# Designing a minibinder against a strand of an Aeromicrobium PKD domain protein

A proline in the target's last strand sat at the centre of this site, surrounded by binder side chains. The target was a PKD domain-containing protein from Aeromicrobium, possibly just one domain of it, and the binder had 65 residues. Every structure and binding effect described here was predicted by computer, not measured.

Target sequence: MSNPNYRCALPSDFGDDPAQPVADEPEAPRVTPGRVLTAVREIGLPRLRLSVQPGGETLVNLDTILHTQEPDFARSISLLGSSVELEASPTTYTWHHGDGTSQRTTTPGAPYPRKDVVHRYERPSSRVTLRVDATYQVRFRVDGGPWQTLADTITATGPGTTIAVREARPVLTAP

Starting binder: RKIKFRISKEEVKKKPEEIKAERYDENDPSGFQYLSKFRDEILKLIDEEEKKNKKEYYNVTLEIF

The two are predicted to dock like this:
Amino acid sequence: MSNPNYRCALPSDFGDDPAQPVADEPEAPRVTPGRVLTAVREIGLPRLRLSVQPGGETLVNLDTILHTQEPDFARSISLLGSSVELEASPTTYTWHHGDGTSQRTTTPGAPYPRKDVVHRYERPSSRVTLRVDATYQVRFRVDGGPWQTLADTITATGPGTTIAVREARPVLTAP
Amino acid sequence: RKIKFRISKEEVKKKPEEIKAERYDENDPSGFQYLSKFRDEILKLIDEEEKKNKKEYYNVTLEIF
């Protein structure tokens, strides 16, 4: 019947398989999320070019329109002998205005006459440098397996765009 | 630098994309947005001018500095 030196702990009567410690396998999956993260950083996700309206200069207290293209990134790579499909989707856009301020959006803005993303400068400057950074969620699948999402997002810094901030006044003039 | 327009009082009231006015000095696509930014000021200047001389068109200069 029962083992006399122990409470009757029936063998595997959990109704579940007993959890056995598994020694580290030498055949554990070679493609890990960390290795995918490293590979994506080496490839580089799309760096977005900022568009500014007006171009080249703007005015103090004018709605300066900011927009960029929505990125499209899907790629198949070979990693450690496996085929890895990668897809990156932008989750946020971070707009650096060049005056010490920034803003975050979930859309890439839009060109004039829309004003989805705008900034008003409060002081003139001969030169402000703007950029837009895209933050991506990345998913991947290995050899046609299930899709996995990287735990960390990845931010790609955009190149700078320089404009001047001017003041202006209207006058009526003779012909 | 300066941007010059020949524009009627009624045209000043329009949105930048609807303005039909002649620019004299530069082929700068931002000019009507700049003009529209100062719409109320320009209308005040026109109202003062109309006390002396009412015109169909006014020469508006935006002085940028």
């Amino acid at each position: 019947m029962s083992n006399p030196n122990y409470r009757c702990a029936l063998p595997s009567d959990f109704g579940d398989d007993p959890a056995q410690p598994v020694a580290d396998e030498p055949e554990a999956p070679r493609v890990t999320p960390g290795r995918v993260l490293t590979a994506v950083r080496e490839i580089g996700l799309p760096r977005l070019r900022l568009s500014v309206q007006p171009g080249g200069e703007t005015l103090v207290n004018l709605d300066t329109i900011l927009h960029t293209q929505e990125p499209d990134f899907a790629r198949s790579i070979s990693l450690l002998g496996s085929s890895v499909e990668l897809e990156a989707s932008p989750t946020t856009y971070t707009w650096h205005h060049g005056d010490g301020t920034s803003q975050r959006t979930t859309t890439p803005g839009a060109p004039y006459p829309r004003k989805d993303v705008v900034h008003r400068y409060e002081r003139p400057s001969s030169r402000v440098t703007l950029r837009v950074d895209a933050t991506y969620q990345v998913r991947f699948r290995v050899d046609g397996g299930p899709w996995q999402t990287l735990a960390d997002t990845i931010t790609a810094t955009g190149p700078g765009t320089t404009i001047a901030v001017r003041e202006a006044r209207p006058v009526l003039t003779a012909p | 630098r300066k941007i010059k327009f020949r524009i009627s009082k009624e045209e000043v009231k329009k949105k930048p994309e609807e303005i039909k006015a002649e620019r004299y000095d530069e082929n700068d696509p931002s000019g009507f947005q700049y003009l529209s930014k100062f719409r109320d000021e320009i209308l005040k200047l026109i109202d003062e001018e109309e006390k002396k001389n009412k015109k169909e068109y006014y020469n508006v200069t935006l002085e940028i500095f």

That proline was target Pro170. The binder's second strand paired with the target backbone from Glu167 to Thr173, while its second helix reached from target Leu172 across Leu59 to Tyr112. Each variant was built on the baseline, the best design up to that point. Mutated residues always belong to the binder.

## The paired strand

The first variant changed valine 60 to glutamate and isoleucine 64 to threonine. Val60 had only grazed target Val171 and Leu172, and Ile64 had rested against target Arg166. It was predicted to bind far worse. Neither new residue held a contact, and the binder shifted position. Making two hydrophobic strand positions polar may have unsettled the strand's seating.

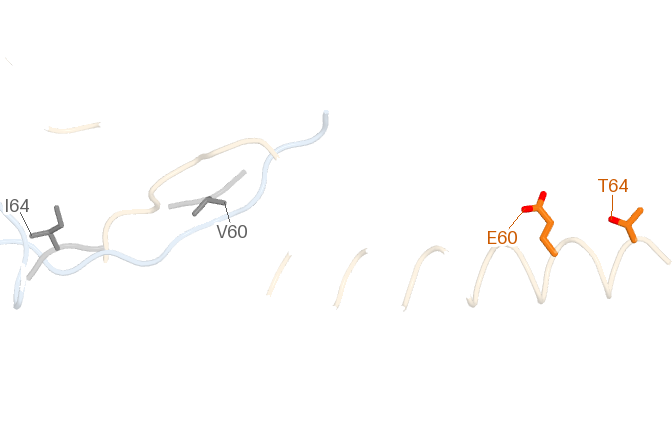
Valine 60 to glutamate and isoleucine 64 to threonine, with the old binder overlaid on the new pose, old side chains gray and new ones orange; target residues, blue in close-ups, are too distant to appear. Throughout, dashed lines are the polar contacts of just the one model drawn; the text follows the consensus of the predictions, so the two can differ.

Next came lysine 37 to serine with isoleucine 64 to asparagine. Lys37 had lain across target Leu59, Asn61 and Leu62, and Ile64 against Arg166. Predicted binding again fell sharply. Ser37 reached only target Leu62, and Asn64 merely brushed the target strand, so lost nonpolar surface at either position could be responsible.

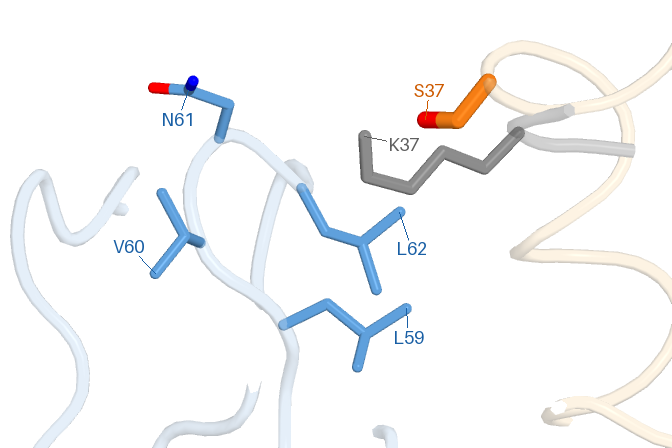
Lysine 37 to serine, beside target Leu59, Val60, Asn61 and Leu62.

## The helix face

Serine 30 to asparagine, glutamine 33 to methionine and phenylalanine 38 to methionine were tried together. On the target, Ser30 had grazed Pro54, Gln33 had touched Tyr112, and Phe38 had covered Leu59, Ala168 and Pro170. This variant was predicted to bind better and became the baseline. Asn30 met target Pro54 and hydrogen-bonded to the Gly55 backbone, Met33 spanned Pro54 and Tyr112, and Met38 settled along Ala168, Arg169 and Pro170. The helix probably fitted more closely, though no single mutation could be credited.

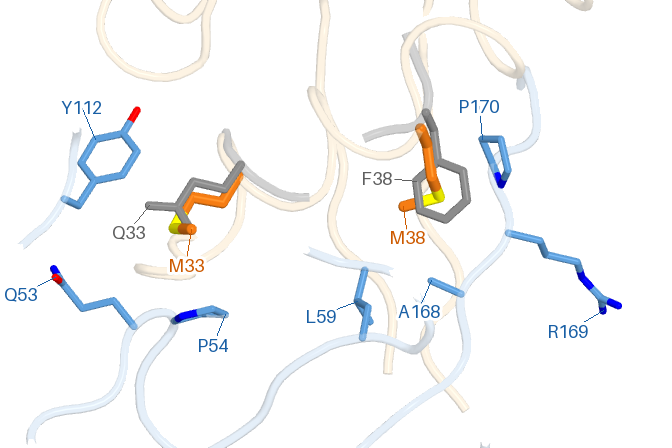
Phenylalanine 38 to methionine and glutamine 33 to methionine, with target Pro54, Tyr112, Ala168 and Pro170.

Proline 29 to glutamine and phenylalanine 32 to isoleucine replaced residues with no lasting target contact. The pair was predicted to bind better, and both were kept. Gln29 stayed clear and Ile32 only skimmed target Tyr112, so direct contacts explained little. Nearby contacts rearranged, suggesting an indirect effect on the helix.

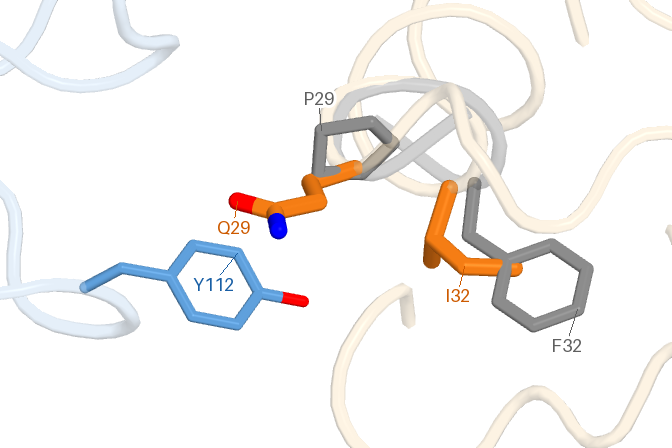
Phenylalanine 32 to isoleucine and proline 29 to glutamine, near target Tyr112.

The following variant combined tyrosine 34 to histidine, isoleucine 46 to asparagine and glutamate 49 to tryptophan. Tyr34 had nestled among target Pro54, Glu57, Leu59 and Leu62, hydrogen-bonding to Glu57, while the other two touched Leu172. It was predicted to bind much worse. His34 retained only Pro54 and Leu59, and Asn46 lost contact. Trp49 extended to target Thr173 and Ala174, apparently without compensating.

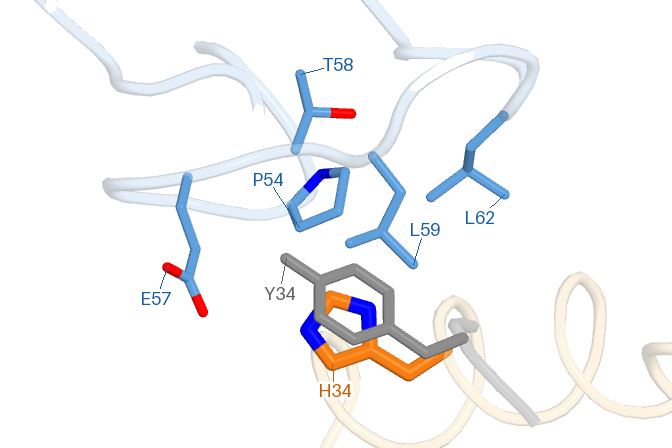
Tyrosine 34 to histidine, among target Pro54, Glu57, Leu59 and Leu62.

## Both sides of the target strand

Leucine 62 to phenylalanine was paired with phenylalanine 65 to glutamate. Binder Leu62 had touched target Pro170, and Phe65 had lain along Glu167, Ala168 and Arg169. The result was predicted to bind worse. Phe62 still met Pro170. Glu65 kept the backbone hydrogen bond but lost Ala168 and Arg169 and put a negative charge beside target Glu167, a likely repulsion.

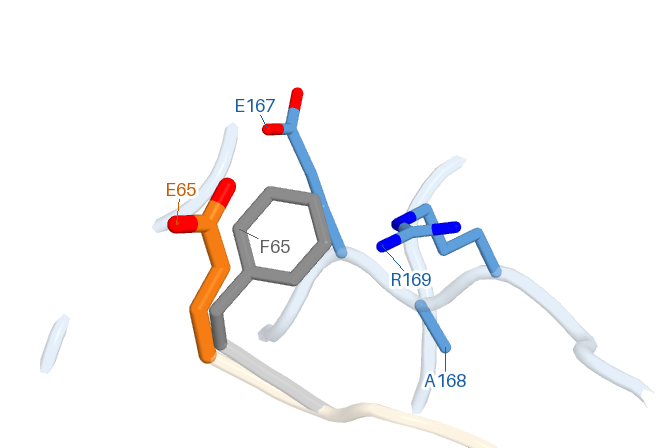
Phenylalanine 65 to glutamate, beside target Glu167, Ala168 and Arg169.

Lysine 37 to histidine and leucine 45 to tryptophan altered the residue over target Leu59, Asn61 and Leu62 and the one covering Pro170, Val171 and Leu172. Predicted binding weakened. His37 preserved the lysine's contacts, but Trp45 held only Leu172, and binder Ile46 lost that same partner. The large indole may have fitted poorly.

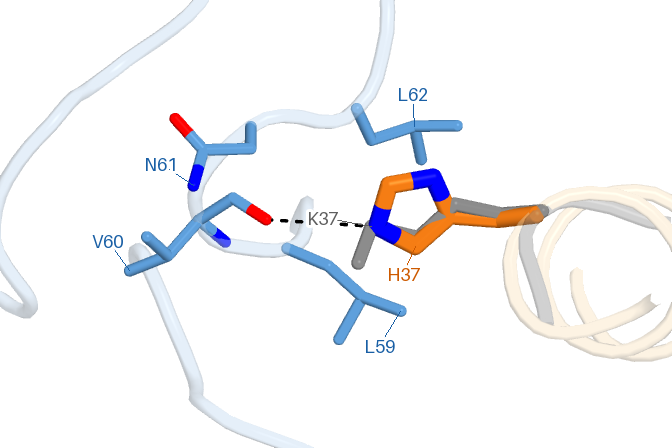
Lysine 37 to histidine, with target Leu59, Val60, Asn61 and Leu62.

## Around target Tyr112 and the helix

Isoleucine 19 to valine and serine 36 to glutamate changed two residues that made no persistent target contact. This variant was predicted to bind better and took over as baseline. Val19 remained out of contact, whereas Glu36 formed a salt bridge with target Lys115. Binder Glu17 and Gln29 also engaged Tyr112, as Pro16 let go. The charge pair was a plausible contributor, although it was not tested alone.

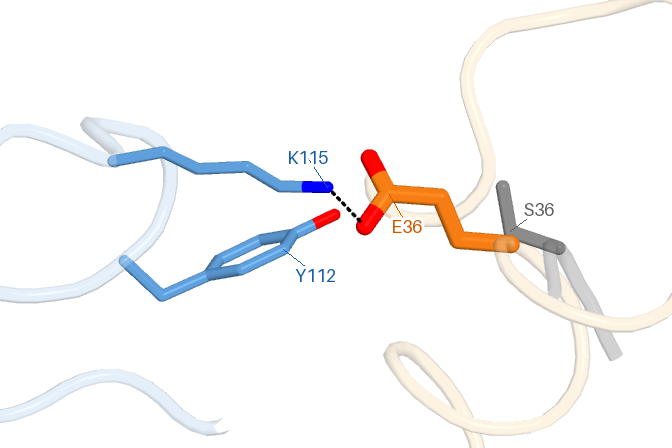
Serine 36 to glutamate, near target Tyr112 and Lys115.

Asparagine 30 to aspartate came with methionine 38 to phenylalanine, restoring the original ring. Asn30 had contacted target Pro54 and Gly55, and Met38 the stretch from Ala168 to Pro170. The combination was predicted to bind worse. Both replacements kept those contacts and Phe38 added Leu59, but binder Tyr34 lost its hold on target Glu57. The ring or the added negative charge may have disturbed that pairing.

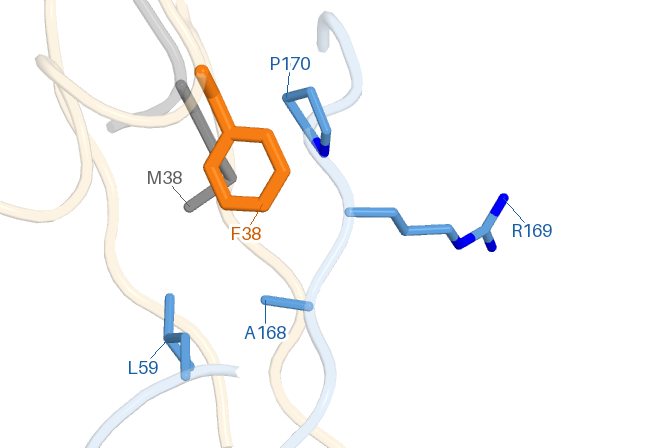
Methionine 38 to phenylalanine, with target Leu59, Ala168, Arg169 and Pro170.

Methionine 33 to arginine and glutamate 36 to isoleucine replaced the residue touching target Gln53, Pro54, Ile65 and Tyr112 and the partner of Lys115. Predicted binding declined. Arg33 hydrogen-bonded to the target backbone at Gln53 and Asp63 but left Pro54, and Ile36 hardly reached Tyr112. The new bonds seemingly did not repay the lost packing and salt bridge.

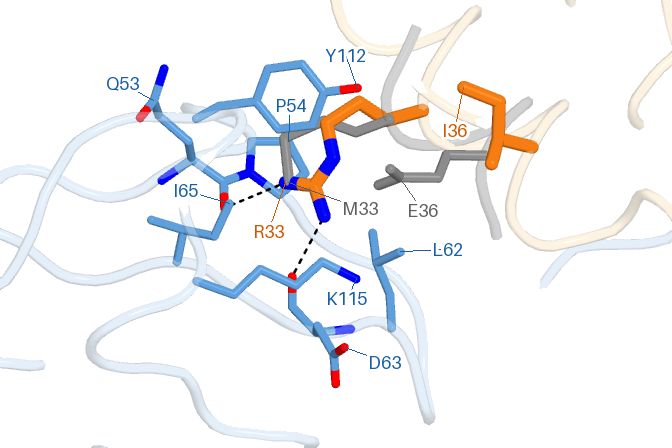
Methionine 33 to arginine and glutamate 36 to isoleucine, with target Gln53, Pro54, Asp63, Tyr112 and Lys115.

Glutamate 36 to leucine was then tested with asparagine 59 to phenylalanine. Glu36 had paired with target Lys115, and Asn59 had bonded backbone to backbone with Thr173. This too was predicted to bind worse. Phe59 kept its bond and gained target Ala174 and Pro175, but Leu36 only brushed Tyr112. Losing the salt bridge was again a likely cost.

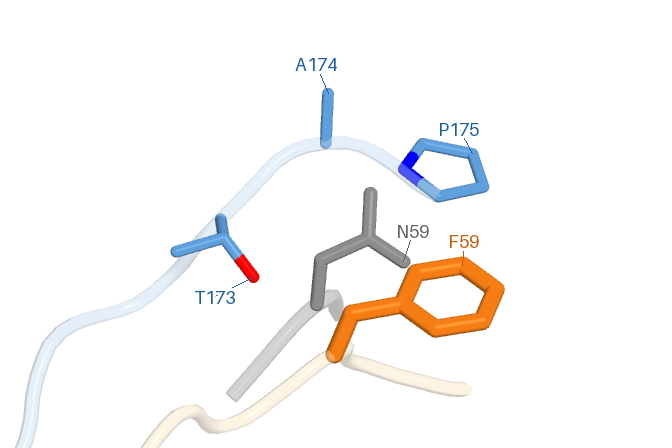
Asparagine 59 to phenylalanine, beside target Thr173, Ala174 and Pro175.

## The patch around target Leu59

Tyrosine 34 to arginine and glutamate 49 to histidine swapped out the ring among target Pro54, Glu57, Leu59 and Leu62 and a contact with Leu172. Predicted binding dropped steeply. Arg34 touched only Leu59, forming no salt bridge with Glu57, and His49 scarcely met Leu172. As with histidine at 34, tyrosine's combination of ring and hydroxyl was probably missed, though position 49 changed both times too.

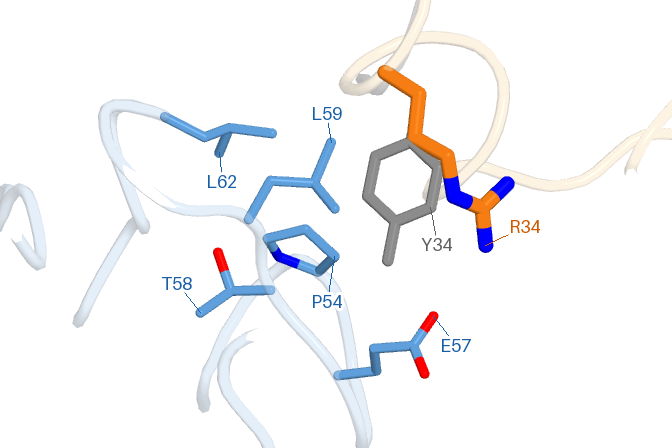
Tyrosine 34 to arginine, among target Pro54, Glu57, Leu59 and Leu62.

Another variant joined arginine 1 to lysine, lysine 37 to tryptophan and threonine 61 to methionine. On the target, Arg1 had paired with Glu57, Lys37 had covered Leu59, Asn61 and Leu62, and Thr61 had held Val171 and hydrogen-bonded to Thr173. It was predicted to bind worse. Lys1 kept the salt bridge, Trp37 traded Asn61 for Ala168, and Met61 touched Thr173 without bonding to it. That missing bond, or loosened contacts at target Tyr112, may have mattered.

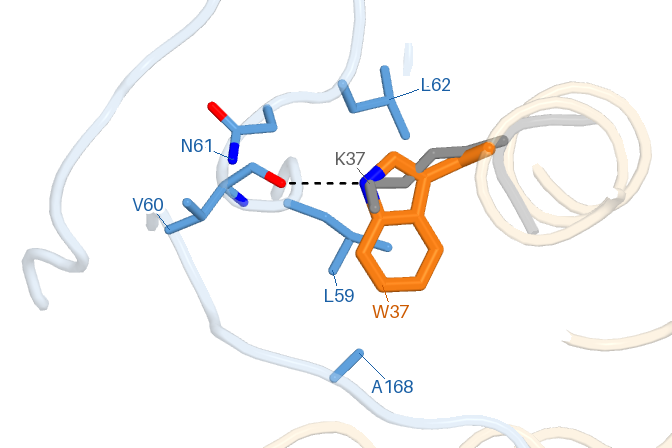
Lysine 37 to tryptophan, with target Leu59, Asn61, Leu62 and Ala168.

## Target Pro170 and the strand ends

Glutamate 41 to phenylalanine and leucine 62 to phenylalanine changed two neighbours of target Pro170. The variant was predicted to bind far worse. Both rings still touched the proline, so their contacts offered no clear explanation. Crowding was possible, since binder Glu17 and Gln29 came away from target Tyr112.

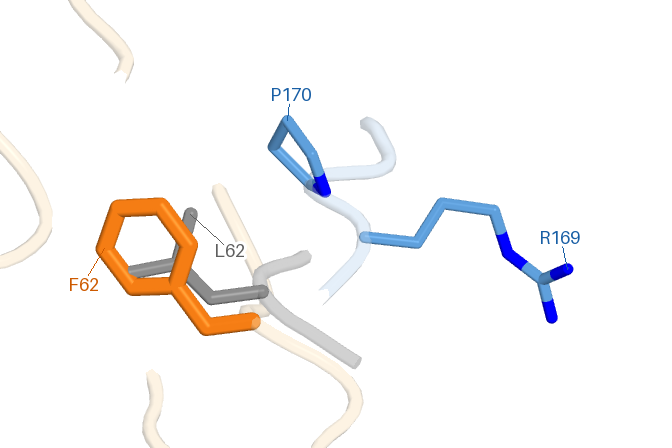
Leucine 62 to phenylalanine, next to target Arg169 and Pro170.

Glutamine 29 to tryptophan, asparagine 59 to serine and phenylalanine 65 to asparagine followed. The old residues had met target Tyr112, Thr173 and the Glu167 to Arg169 stretch, respectively. The trio was predicted to bind worse. Ser59 and Asn65 maintained the backbone pairing, but Asn65 lost the ring's packing and Trp29 had no stable partner. Backbone bonds alone appeared insufficient.

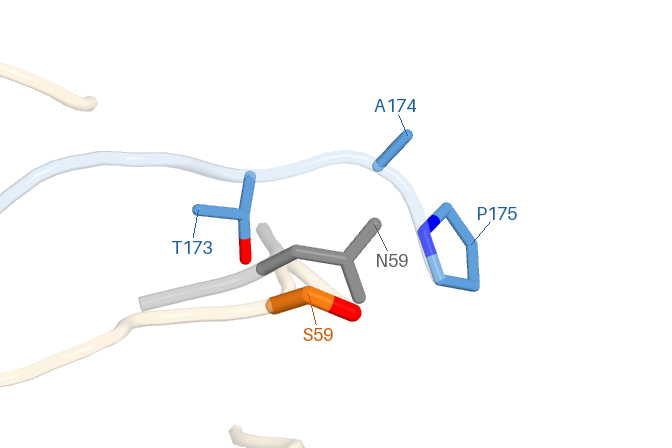
Asparagine 59 to serine, near target Thr173, Ala174 and Pro175.

Leucine 45 to tyrosine, leucine 62 to glutamine and isoleucine 64 to leucine were made together. Leu45 had covered target Pro170 through Leu172, binder Leu62 had touched Pro170, and Ile64 had touched Arg166. Predicted binding was much weaker. Tyr45 kept its partners and Leu64 added target Ala168, but Gln62 only grazed Arg169 and Pro170. A polar amide probably suited this nonpolar spot badly.

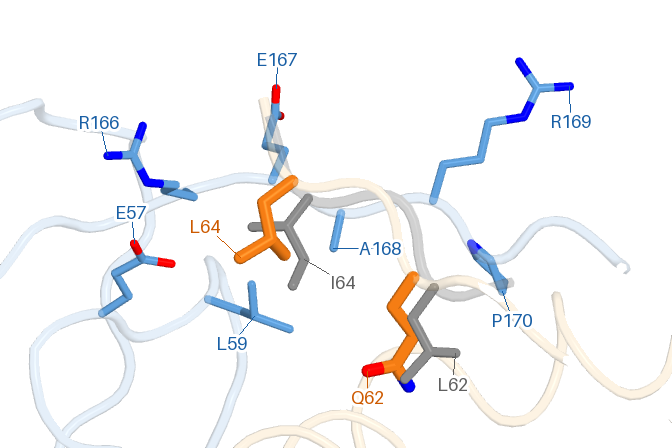
Isoleucine 64 to leucine and leucine 62 to glutamine, with target Arg166, Ala168, Arg169 and Pro170.

Lysine 37 to glutamine accompanied phenylalanine 65 to tyrosine. Lys37 had spanned target Leu59, Asn61 and Leu62, and Phe65 had spanned Glu167 through Arg169. The pair was predicted to bind worse. Gln37 retained only target Leu62 and Tyr65 lost Arg169, so reduced coverage at either site could account for it.

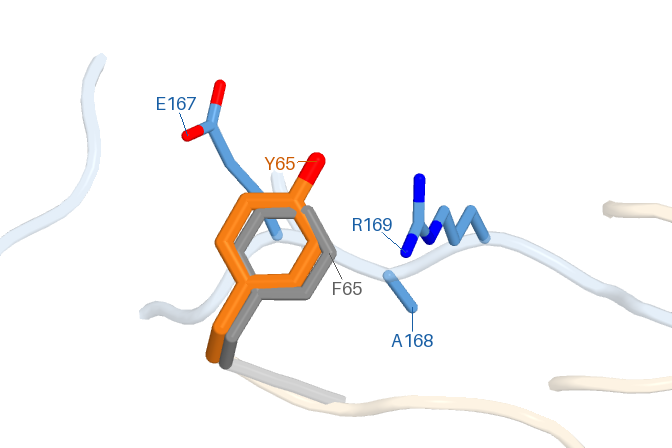
Phenylalanine 65 to tyrosine, beside target Glu167, Ala168 and Arg169.

Asparagine 59 to leucine and phenylalanine 65 to methionine changed the residues paired with target Thr173 and Glu167. Predicted binding decreased. Met65 reproduced the ring's contacts and Leu59 added target Pro175, leaving no local explanation. Farther away, binder Glu17 lost target Tyr112.

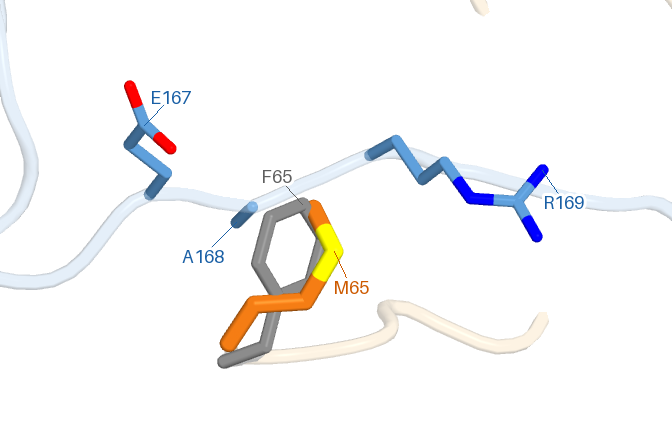
Phenylalanine 65 to methionine, beside target Glu167, Ala168 and Arg169.

Glutamate 17 to aspartate, glutamine 29 to leucine and isoleucine 64 to valine formed another variant. Glu17 had hydrogen-bonded to target Tyr112, Gln29 had leaned on that ring, and Ile64 on Arg166. It was predicted to bind worse. Leu29 touched target Gln53 and Tyr112, and Val64 kept Arg166, but Asp17 met only Pro113, perhaps being too short for the hydrogen bond.

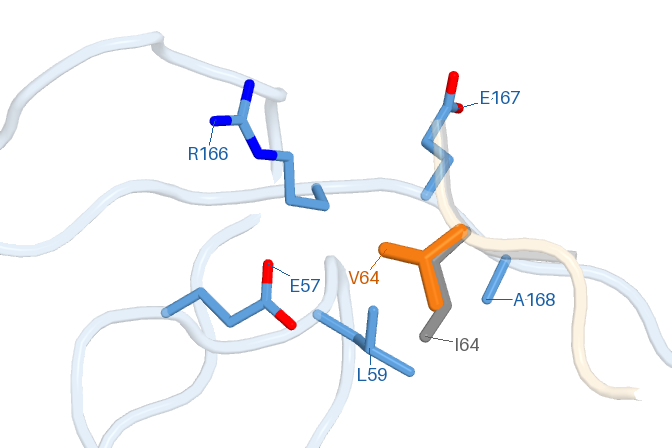
Isoleucine 64 to valine, with target Glu57, Leu59, Arg166 and Ala168.

## The whole interface

The best design was the baseline set by the eighth variant. It carried Val19, Gln29, Asn30, Ile32, Met33, Glu36 and Met38, had a confidently modelled interface, and was predicted to bind far better than the start.

Final binder: RKIKFRISKEEVKKKPEEVKAERYDENDQNGIMYLEKMRDEILKLIDEEEKKNKKEYYNVTLEIF

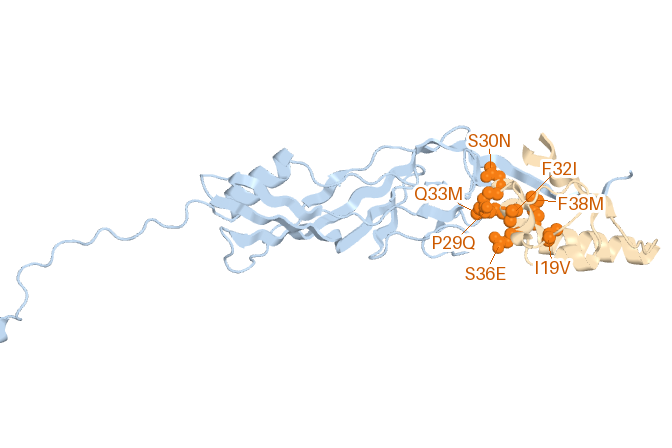
The final complex, with the target pale blue, the binder pale orange and side chains that differ from the start as orange spheres.

Because mutations always came in groups, each positional preference is an inference. The predictions favored a binder strand paired with target Glu167 through Thr173, with Thr61 hydrogen-bonded to Thr173, Ile64 against Arg166 and Phe65 along Glu167 to Arg169. Around target Pro170 they favored moderately sized hydrophobic side chains: Met38, Leu45 and Leu62.

On the helix, they favored Tyr34 between target Pro54, Glu57, Leu59 and Leu62, with the long Lys37 beside it, Asn30 at the Gly55 backbone and Met33 bridging Pro54 and Tyr112. At the rim, they favored Glu36 opposite target Lys115 and Glu17 reaching Tyr112.

The predictions argued against replacing Tyr34, putting polar residues at binder positions 62 and 64, adding large rings around target Pro170, or placing an acid beside target Glu167. Extra contacts with target Ala174 and Pro175 never came with better predicted binding.